Shaping a nanobody against a HicB-like antitoxin

The starting design is a 120-residue nanobody that lies along a helix of its target, a HicB-like antitoxin domain-containing protein from Cyanophyceae. Every structure here is a model, and every verdict on binding comes from computation rather than experiment.

Starting nanobody: QVKLQQSGGGLVQPGGSLRLSCAASESIYKVHLYGWYRQAPGNQRELVATIFYNGPTVYADSVKGRFTISRDNAKNTVYLQMNNLEPGDTAVYYCNLRLHIEKGDVEDYWGQGTQVTVSS

Target: MKYSILIQWSEEDQVYVASLPEWGKYARTHGETYEEALENAQEVLEDLVYAYQQTQKPLPQPQTLQLA

Here is the predicted structure of the unmutated complex.
């Protein structure tokens, strides 16, 4: 899969937050480490793809890196 | 082992409403996704509505705007509010939770099913 995962530290929640930007600004999870946050994000991504396919919805287009 | 206990359902007239409940027997580790499926006679089981741990929802087009999925994490319970019911909504409804065991591996747990019949 070519979807993006952005991991940022949250001072408010004291965890790493992993966001899935192609799936909307509220598609996110967290972890106490980078590795945990990434693992949870990959699981959520799998479940999003699954749910979209099961409801016959087109998958969002991956936002791949575009450099000059 | 997680057990899913469903409640609600029954016979309702077209235009009516029902609320389904599904309670999990224990706290749900590594579950990001709850869902409601339905199966009418002669058809395959289809995903109707799903809700992620942090609140995002996905609906089948056939129920969007009429059905609402929600969850109460403190009670380990997911709900399906069904409004403006139509005869085409007649089916056995199953709740499901999708448990991640290992990288790439999932287990699905199913409730016992409840009949919803929309008939005049």
């Amino acid at each position: 899969m070519k979807y993006s995962i952005l991991i940022q530290w949250s001072e408010e929640d004291q965890v790493y937050v992993a966001s899935l930007p192609e799936w909307g600004k509220y598609a996110r999870t967290h972890g106490e480490t980078y590795e945990e946050a990434l693992e949870n994000a990959q699981e959520v991504l799998e479940d999003l793809v699954y749910a979209y396919q099961q409801t016959q919805k087109p998958l969002p287009q991956p936002q791949t890196l575009q450099l000059a | 082992q997680v057990k899913l206990q469903q409640s609600g359902g029954g016979l309702v007239q077209p235009g009516g409403s029902l609320r389904l409940s599904c309670a999990a027997s224990e706290s749900i580790y590594k579950v990001h996704l709850y869902g409601w499926y339905r199966q009418a006679p002669g058809n395959q089981r289809e995903l109707v509505a799903t809700i992620f741990y942090n609140g995002p929802t996905v609906y089948a087009d056939s129920v969007k705007g009429r059905f609402t999925i929600s969850r109460d994490n403190a009670k380990n319970t997911v709900y399906l509010q069904m409004n403006n019911l139509e005869p085409g909504d007649t089916a056995v409804y199953y709740c499901n939770l999708r448990l991640h065991i290992e990288k790439g591996d999932v287990e699905d747990y199913w409730g016992q099913g409840t009949q919803v019949t929309v008939s005049s």

Numbering runs sequentially along each chain, without an antibody scheme. In CDR1, binder Lys30 forms salt bridges with target Glu39 and Glu43, while binder His32 and Leu33 rest on the helix. In CDR2, binder Phe52 covers target Val44, Asp47 and Leu48, and binder Val58 sits near the helix's end. CDR3 holds target Asp47 through binder Arg98 and His100. The framework contributes too, with binder Tyr37 hydrogen-bonding to target Tyr50 and binder Asp61 pairing with target Lys57. Each trial mutates the incumbent, the best design so far, and is compared with it.

Trial 1. CDR1 takes Lys30 to Arg, His32 to Leu and Leu33 to Asp. Predicted affinity falls sharply, and the starting design stays. The variant cannot be placed reliably, so its contacts are unknown. Leucine cannot reproduce the histidine's hydrogen bond to target Glu43, and the new aspartate puts a negative charge where leucine lay against target Asp47. Either could be costly, but the mutations are not separated.

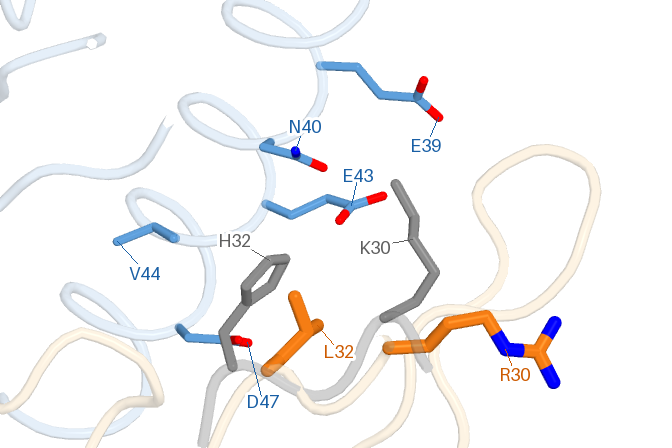
His32 to Leu and Lys30 to Arg are laid onto the earlier pose, with old side chains gray, new ones orange and target residues, including Glu39, Asn40 and Glu43, blue. Each close-up shows one of several predicted models, with close polar atoms joined by dashes; only those that persist from model to model count as bonds in the text.

Trial 2. In CDR3, Arg98 goes to Lys and His100 to Tyr. Computed binding goes down a long way, and both are dropped. No trustworthy pose emerges. The arginine formed a salt bridge with target Asp47 and leaned on target Tyr50, while the histidine hydrogen-bonded to the same aspartate. Lysine keeps the charge without the flat guanidinium group, and tyrosine is longer than histidine, so the pair may no longer fit around that carboxylate.

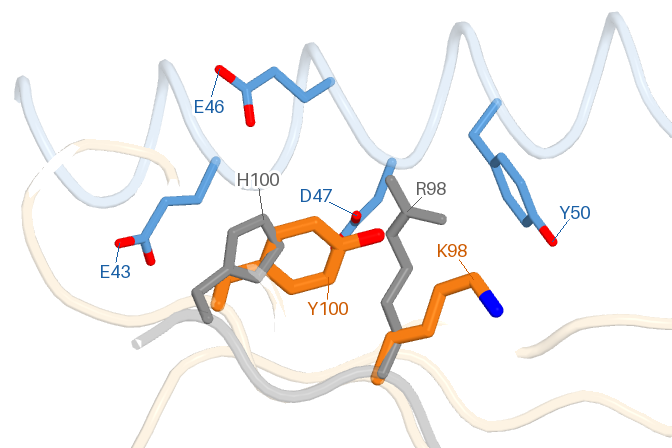
His100 to Tyr and Arg98 to Lys are overlaid on the earlier pose beside target Glu43, Glu46, Asp47 and Tyr50.

Trial 3. The mutation is Phe52 to Ile, in CDR2. This variant is expected to be a much stronger binder and becomes the incumbent. Isoleucine keeps the ring's contacts with target Asp47 and Leu48 but gives up target Val44. Meanwhile CDR1 readjusts: binder Val31 settles onto target Asn40, Glu43 and Val44, and binder Lys30 loses its salt bridges. The smaller hydrophobic side chain probably lets the nanobody seat better on the helix, and those salt bridges appear dispensable.

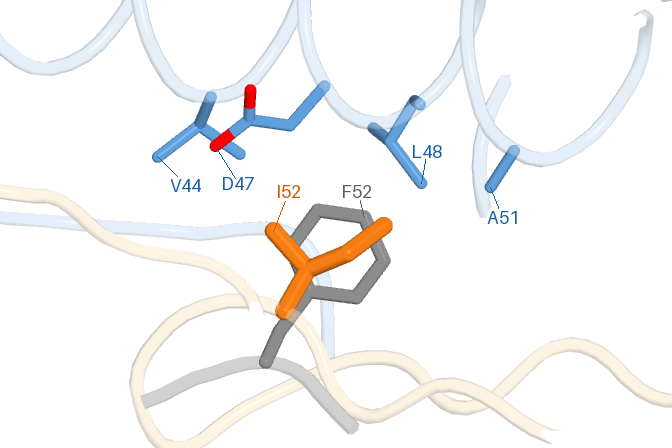
Phe52 to Ile is shown against target Val44, Asp47, Leu48 and Ala51.

Trial 4. At the same position, Ile52 goes to Arg. Predicted binding is far weaker, so isoleucine stays. The model offers no dependable placement. Although target Asp47 is close enough to suggest a salt bridge, this position also faces target Leu48, and a long, charged side chain is probably hard to bury there.

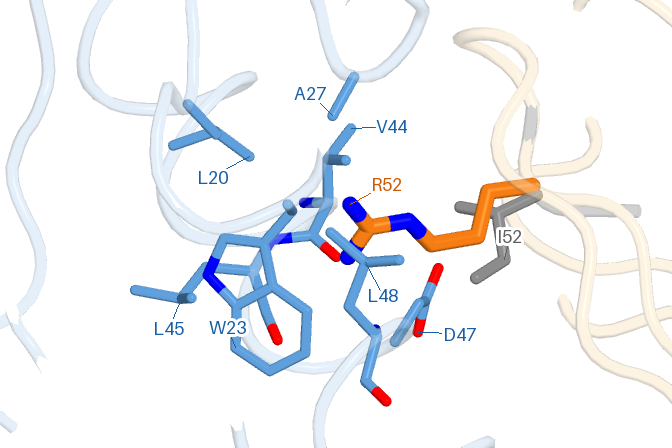
Ile52 to Arg is laid onto the earlier pose among target Trp23, Ala27, Val44, Asp47 and Leu48.

Trial 5. Pro56 to Ile and Tyr59 to Pro in CDR2 come with His100 to Ser in CDR3. Predicted affinity decreases steeply, and the incumbent holds. The resulting complex is too uncertain to read. Previously, binder Pro56 touched target Tyr26, Ala27 and Leu48, and the backbone of binder Tyr59 hydrogen-bonded to target Lys57. Proline at 59 could distort that backbone, and serine is probably too short to replace the histidine's bonds to target Asp47 and the backbone of target Glu43.

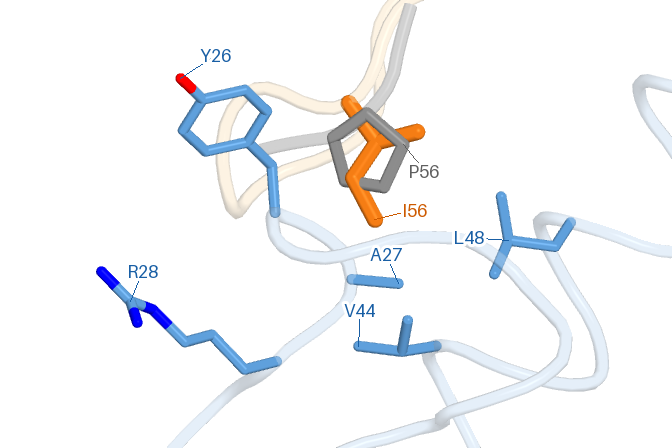
Pro56 to Ile appears with target Tyr26, Ala27, Arg28, Val44 and Leu48.

Trial 6. CDR2 receives Tyr53 to Lys, Gly55 to Asp and Tyr59 to Lys. The result is expected to be a much weaker binder and is set aside. Where binder Tyr53 touched target Thr29, the lysine hydrogen-bonds to target Asn40 and forms a salt bridge with target Glu43. But the pose shifts, binder Val31 leaves the helix, and the bond from binder position 59 to target Lys57 disappears. Binder Asp55 finds no lasting partner. The new polar contacts seem not to repay the disturbance.

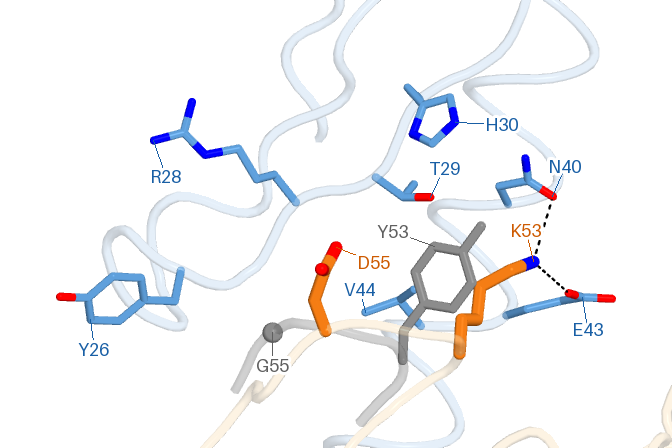
Tyr53 to Lys and Gly55 to Asp are drawn near target Tyr26, Thr29, Asn40 and Glu43.

Trial 7. Tyr53 goes to Ser and Val58 to Leu, both in CDR2. Computed binding goes down markedly, leaving the incumbent in place. Serine loses the contact with target Thr29. Leucine still meets target Ala51, Tyr52 and Lys57, but no longer Thr55. Valine's compact shape may suit the end of the helix better, though these modest contact changes hardly explain so large a drop.

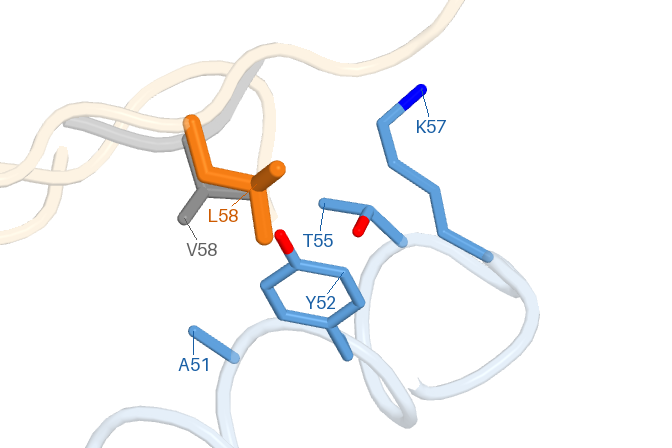
Val58 to Leu is shown beside target Ala51, Tyr52, Thr55 and Lys57.

Trial 8. Ile52 to Tyr is paired with Pro56 to Met in CDR2. Predicted affinity falls heavily, and neither is kept. The variant has no well-defined pose. Both original residues touched target Leu48, so enlarging them together may crowd that spot. This would fit the earlier benefit of removing an aromatic ring from binder position 52.

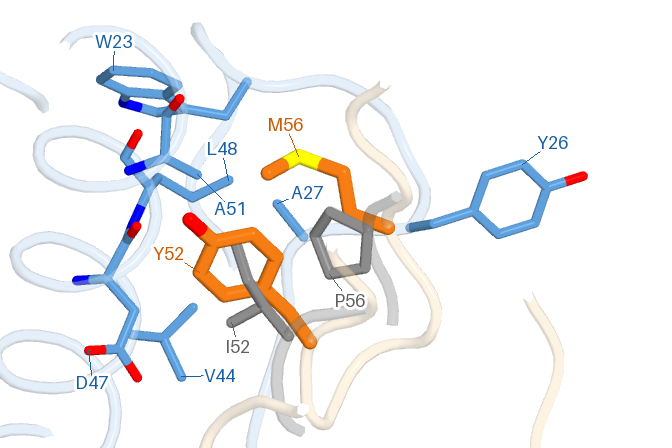
Pro56 to Met and Ile52 to Tyr are overlaid on the earlier pose near target Tyr26, Ala27, Asp47 and Leu48.

Trial 9. In CDR1, Val31 goes to Leu. Predicted binding is weaker, and valine remains. Leucine keeps target Asn40 and Glu43 but loses target Val44, while binder Leu33 picks up target Tyr50. The loss of a small hydrophobic contact may matter in this design, although that is only a tentative explanation.

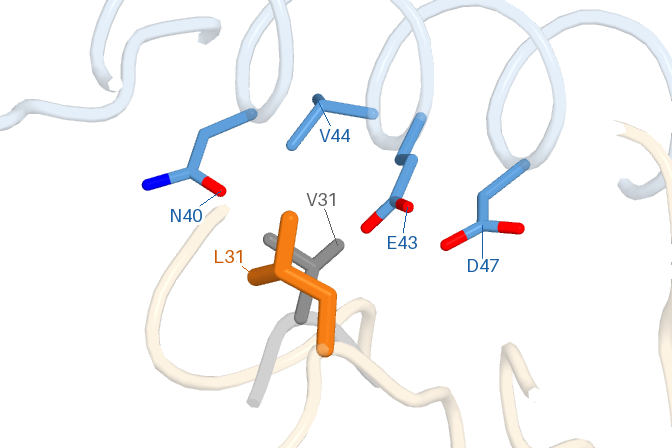
Val31 to Leu faces target Asn40, Glu43, Val44 and Asp47.

Trial 10. Leu33 to Met in CDR1 joins Tyr53 to Gly and Asn54 to Asp in CDR2. Predicted affinity rises, and all three pass into the new incumbent. Methionine keeps the contact with target Asp47 and extends to target Tyr50, a reasonable partner for a flexible, sulfur-containing side chain. Binder Arg98 recovers its salt bridge with target Asp47, which had lapsed. Glycine gives up target Thr29, and position 54 has no persistent contact before or after. The credit belongs to the set, which also shows that binder position 53 can do without its ring.

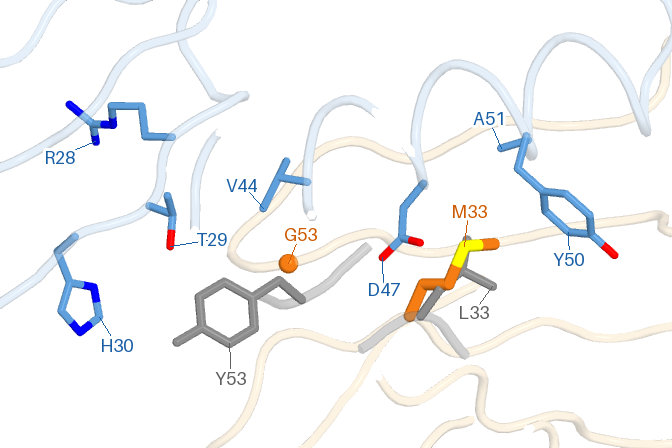
Leu33 to Met and Tyr53 to Gly are shown with target Arg28, Thr29, His30, Asp47 and Tyr50.

Trial 11. Pro56 goes to Ile in CDR2 and Leu99 to Ile in CDR3. Computed binding goes up, and both are carried forward. Binder Ile56 retains target Ala27 and Leu48 but releases Tyr26, while position 99 stays out of steady contact. Binder Asp54 now lies along the target strand, making a backbone-to-backbone hydrogen bond with Arg28 and touching Thr29. Removing the proline may free CDR2 to make this approach, though the mutations are not tested separately. The gain comes despite lost contacts between binder Val31 and target Val44, binder Tyr37 and target Tyr50, and binder Val58 and target Thr55. In hindsight, trial 5 more likely suffered from its other mutations.

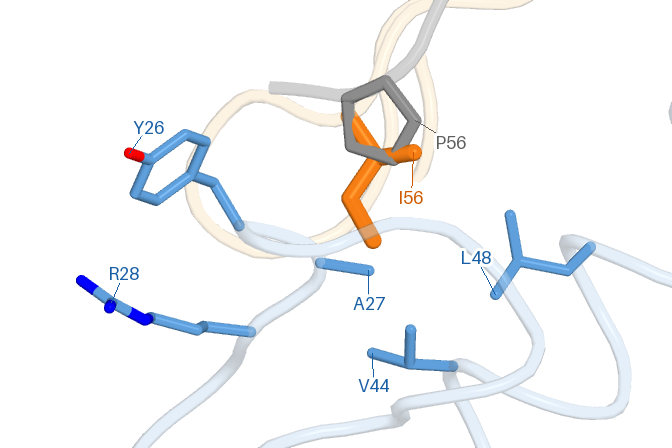
Pro56 to Ile is drawn among target Tyr26, Ala27, Arg28, Val44 and Leu48.

Trial 12. CDR2 takes Asp54 to Lys. Predicted affinity decreases, so aspartate is retained. It lay against target Arg28, Thr29 and His30, hydrogen-bonding to the backbone of Arg28 and to His30. Lysine holds none of this, and binder Ile56 also loses target Leu48. A positive charge beside the target's arginine plausibly pushes the loop away.

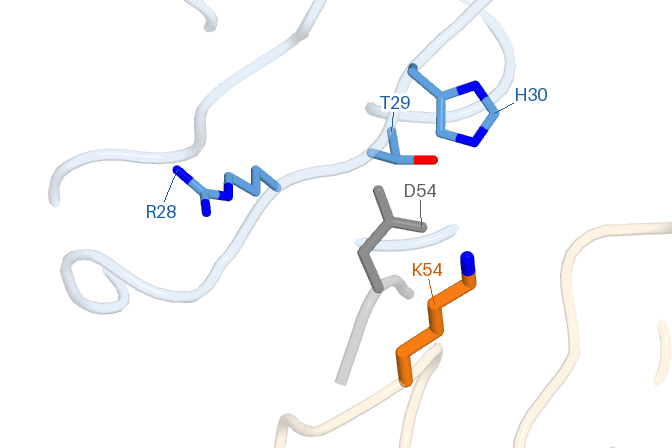
Asp54 to Lys is shown next to target Arg28, Thr29 and His30.

Trial 13. Val31 goes to Met in CDR1. Predicted binding is essentially unchanged, and the incumbent keeps valine. Methionine leaves target Asn40 and Glu43 and only grazes target Thr29 and His30, while binder Ile52 gains target Val44. The changes may offset each other. Given the leucine result, position 31 seems sensitive to context rather than simply intolerant of larger residues.

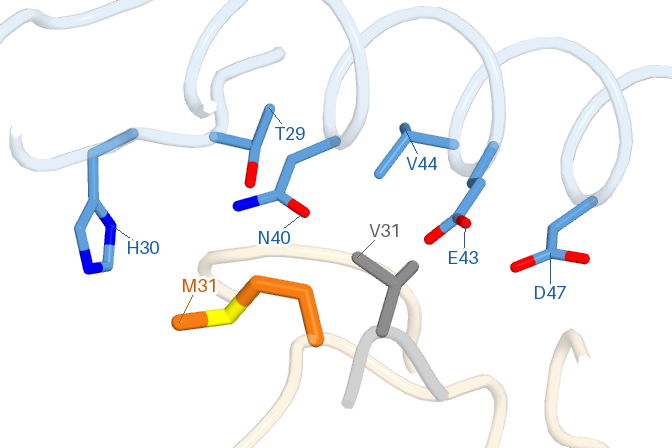
Val31 to Met appears with target Thr29, His30, Asn40 and Glu43.

Trial 14. Within CDR2, Asp54 goes to Glu and Val58 to Ile. The variant is expected to be a weaker binder and is not adopted. Glutamate preserves the strand contacts and adds a salt bridge with target Arg28. Isoleucine keeps target Tyr52 and Lys57 but loses Ala51. Poorer fit at binder position 58 is the more visible suspect, but a cost from the longer acid cannot be excluded.

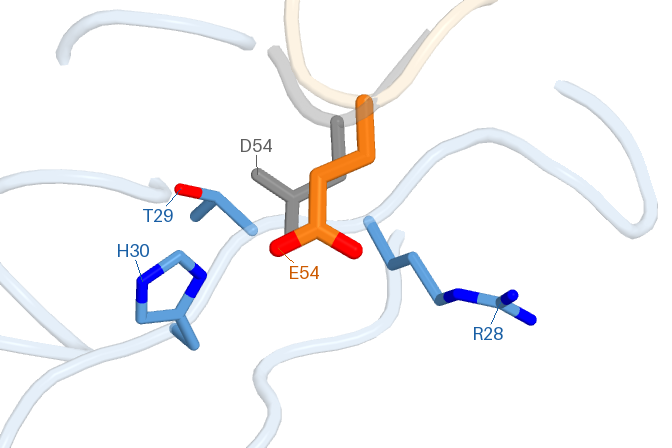
Asp54 to Glu lies beside target Arg28, Thr29 and His30.

Trial 15. The mutation is Ile56 to Asn, in CDR2. Computed binding stays about level, and isoleucine remains. Asparagine keeps target Ala27 and trades Leu48 for Tyr26. Binder His32 takes over from Val31 against target Asn40 and Glu43, hydrogen-bonding to the latter. Position 56 apparently need not be hydrophobic, which fits the idea that losing proline mattered more than gaining isoleucine.

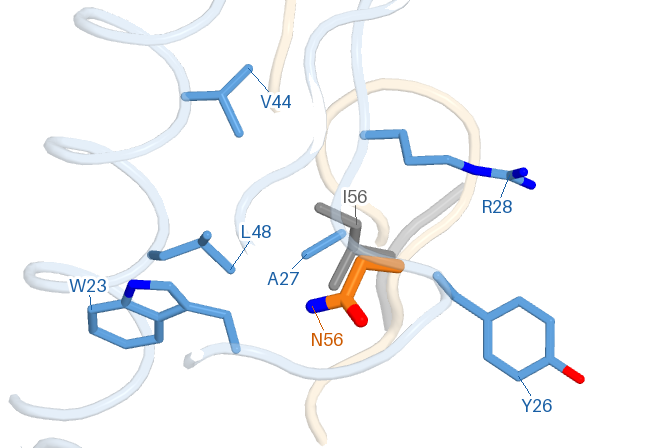
Ile56 to Asn is shown near target Tyr26, Ala27, Arg28 and Leu48.

Trial 16. In CDR2, Val58 goes to Ala. Predicted affinity falls, and valine is kept. Alanine loses hold of target Ala51, Tyr52 and Lys57. Binder Met33 gains target Ala51, but binder Val31 slips off target Glu43. A lone methyl group seems too small for this site, and as a single mutation this is the clearest evidence that the valine contributes.

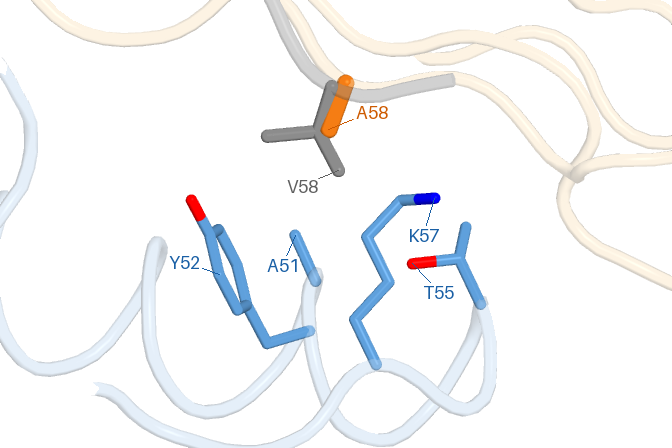
Val58 to Ala is drawn against target Ala51, Tyr52, Thr55 and Lys57.

Trial 17. CDR2 receives Ile52 to Phe, Asp54 to Asn and Ile56 to Phe. Predicted binding is much weaker, and the incumbent stands. No convincing pose is found. Rings replace both isoleucines that touched target Leu48, which could overfill the site, and the charge beside the target strand is removed. Trial 3 casts suspicion on phenylalanine at 52, but the starting design accommodated it, so the combination probably matters.

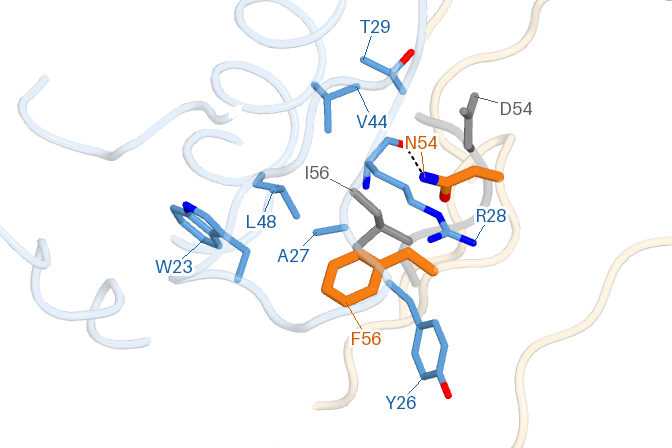
Ile56 to Phe and Asp54 to Asn are shown with target Ala27, Arg28, Thr29 and Leu48.

The best design overall is the one from trial 11, carrying Leu33 to Met, Phe52 to Ile, Tyr53 to Gly, Asn54 to Asp, Pro56 to Ile and Leu99 to Ile. Its interface is modelled with confidence, and its predicted affinity is far above that of the starting design.

Final nanobody: QVKLQQSGGGLVQPGGSLRLSCAASESIYKVHMYGWYRQAPGNQRELVATIIGDGITVYADSVKGRFTISRDNAKNTVYLQMNNLEPGDTAVYYCNLRIHIEKGDVEDYWGQGTQVTVSS

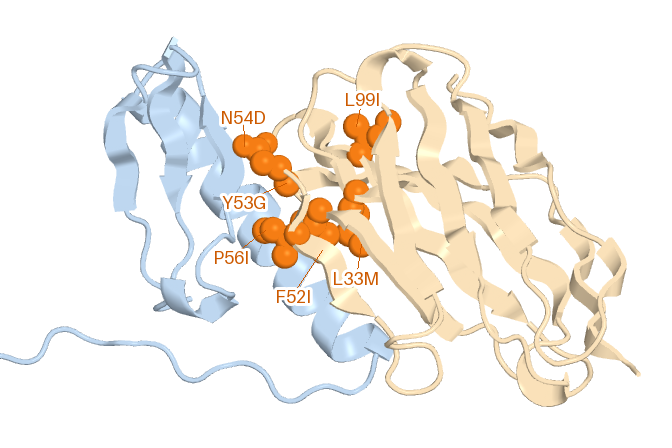
The whole final complex is shown with the target pale blue, the binder pale orange and the side chains that differ from the start as orange spheres.

For this target, the predictions favor compact hydrophobic residues along the helix: isoleucine at binder 52 against target Asp47 and Leu48, and valine at binder 58 against target Ala51, Tyr52 and Lys57. On the strand they favor aspartate at binder 54, beside target Arg28 to His30, with isoleucine or asparagine at binder 56. Methionine at binder 33 and arginine at 98 meet target Tyr50, and binder His100 hydrogen-bonds to target Asp47 and the backbone of Glu43, although none of these three is tested alone. Binder Val31 covers target Asn40 and Glu43, but that contact can be traded for others. At the helix's far end, binder Leu47 rests on target Gln54 and Thr55, while the backbone of binder Tyr59 and the carboxylate of binder Asp61 hold target Lys57.

The predictions argue against aromatic or positively charged residues at binder 52, lysine at 54, leucine at 31 and alanine at 58. Larger residues at 58 and replacements at 59 or 100 also fare poorly, though only ever alongside other mutations. Throughout, a close fit to the helix and strand appears to count for more than an added salt bridge.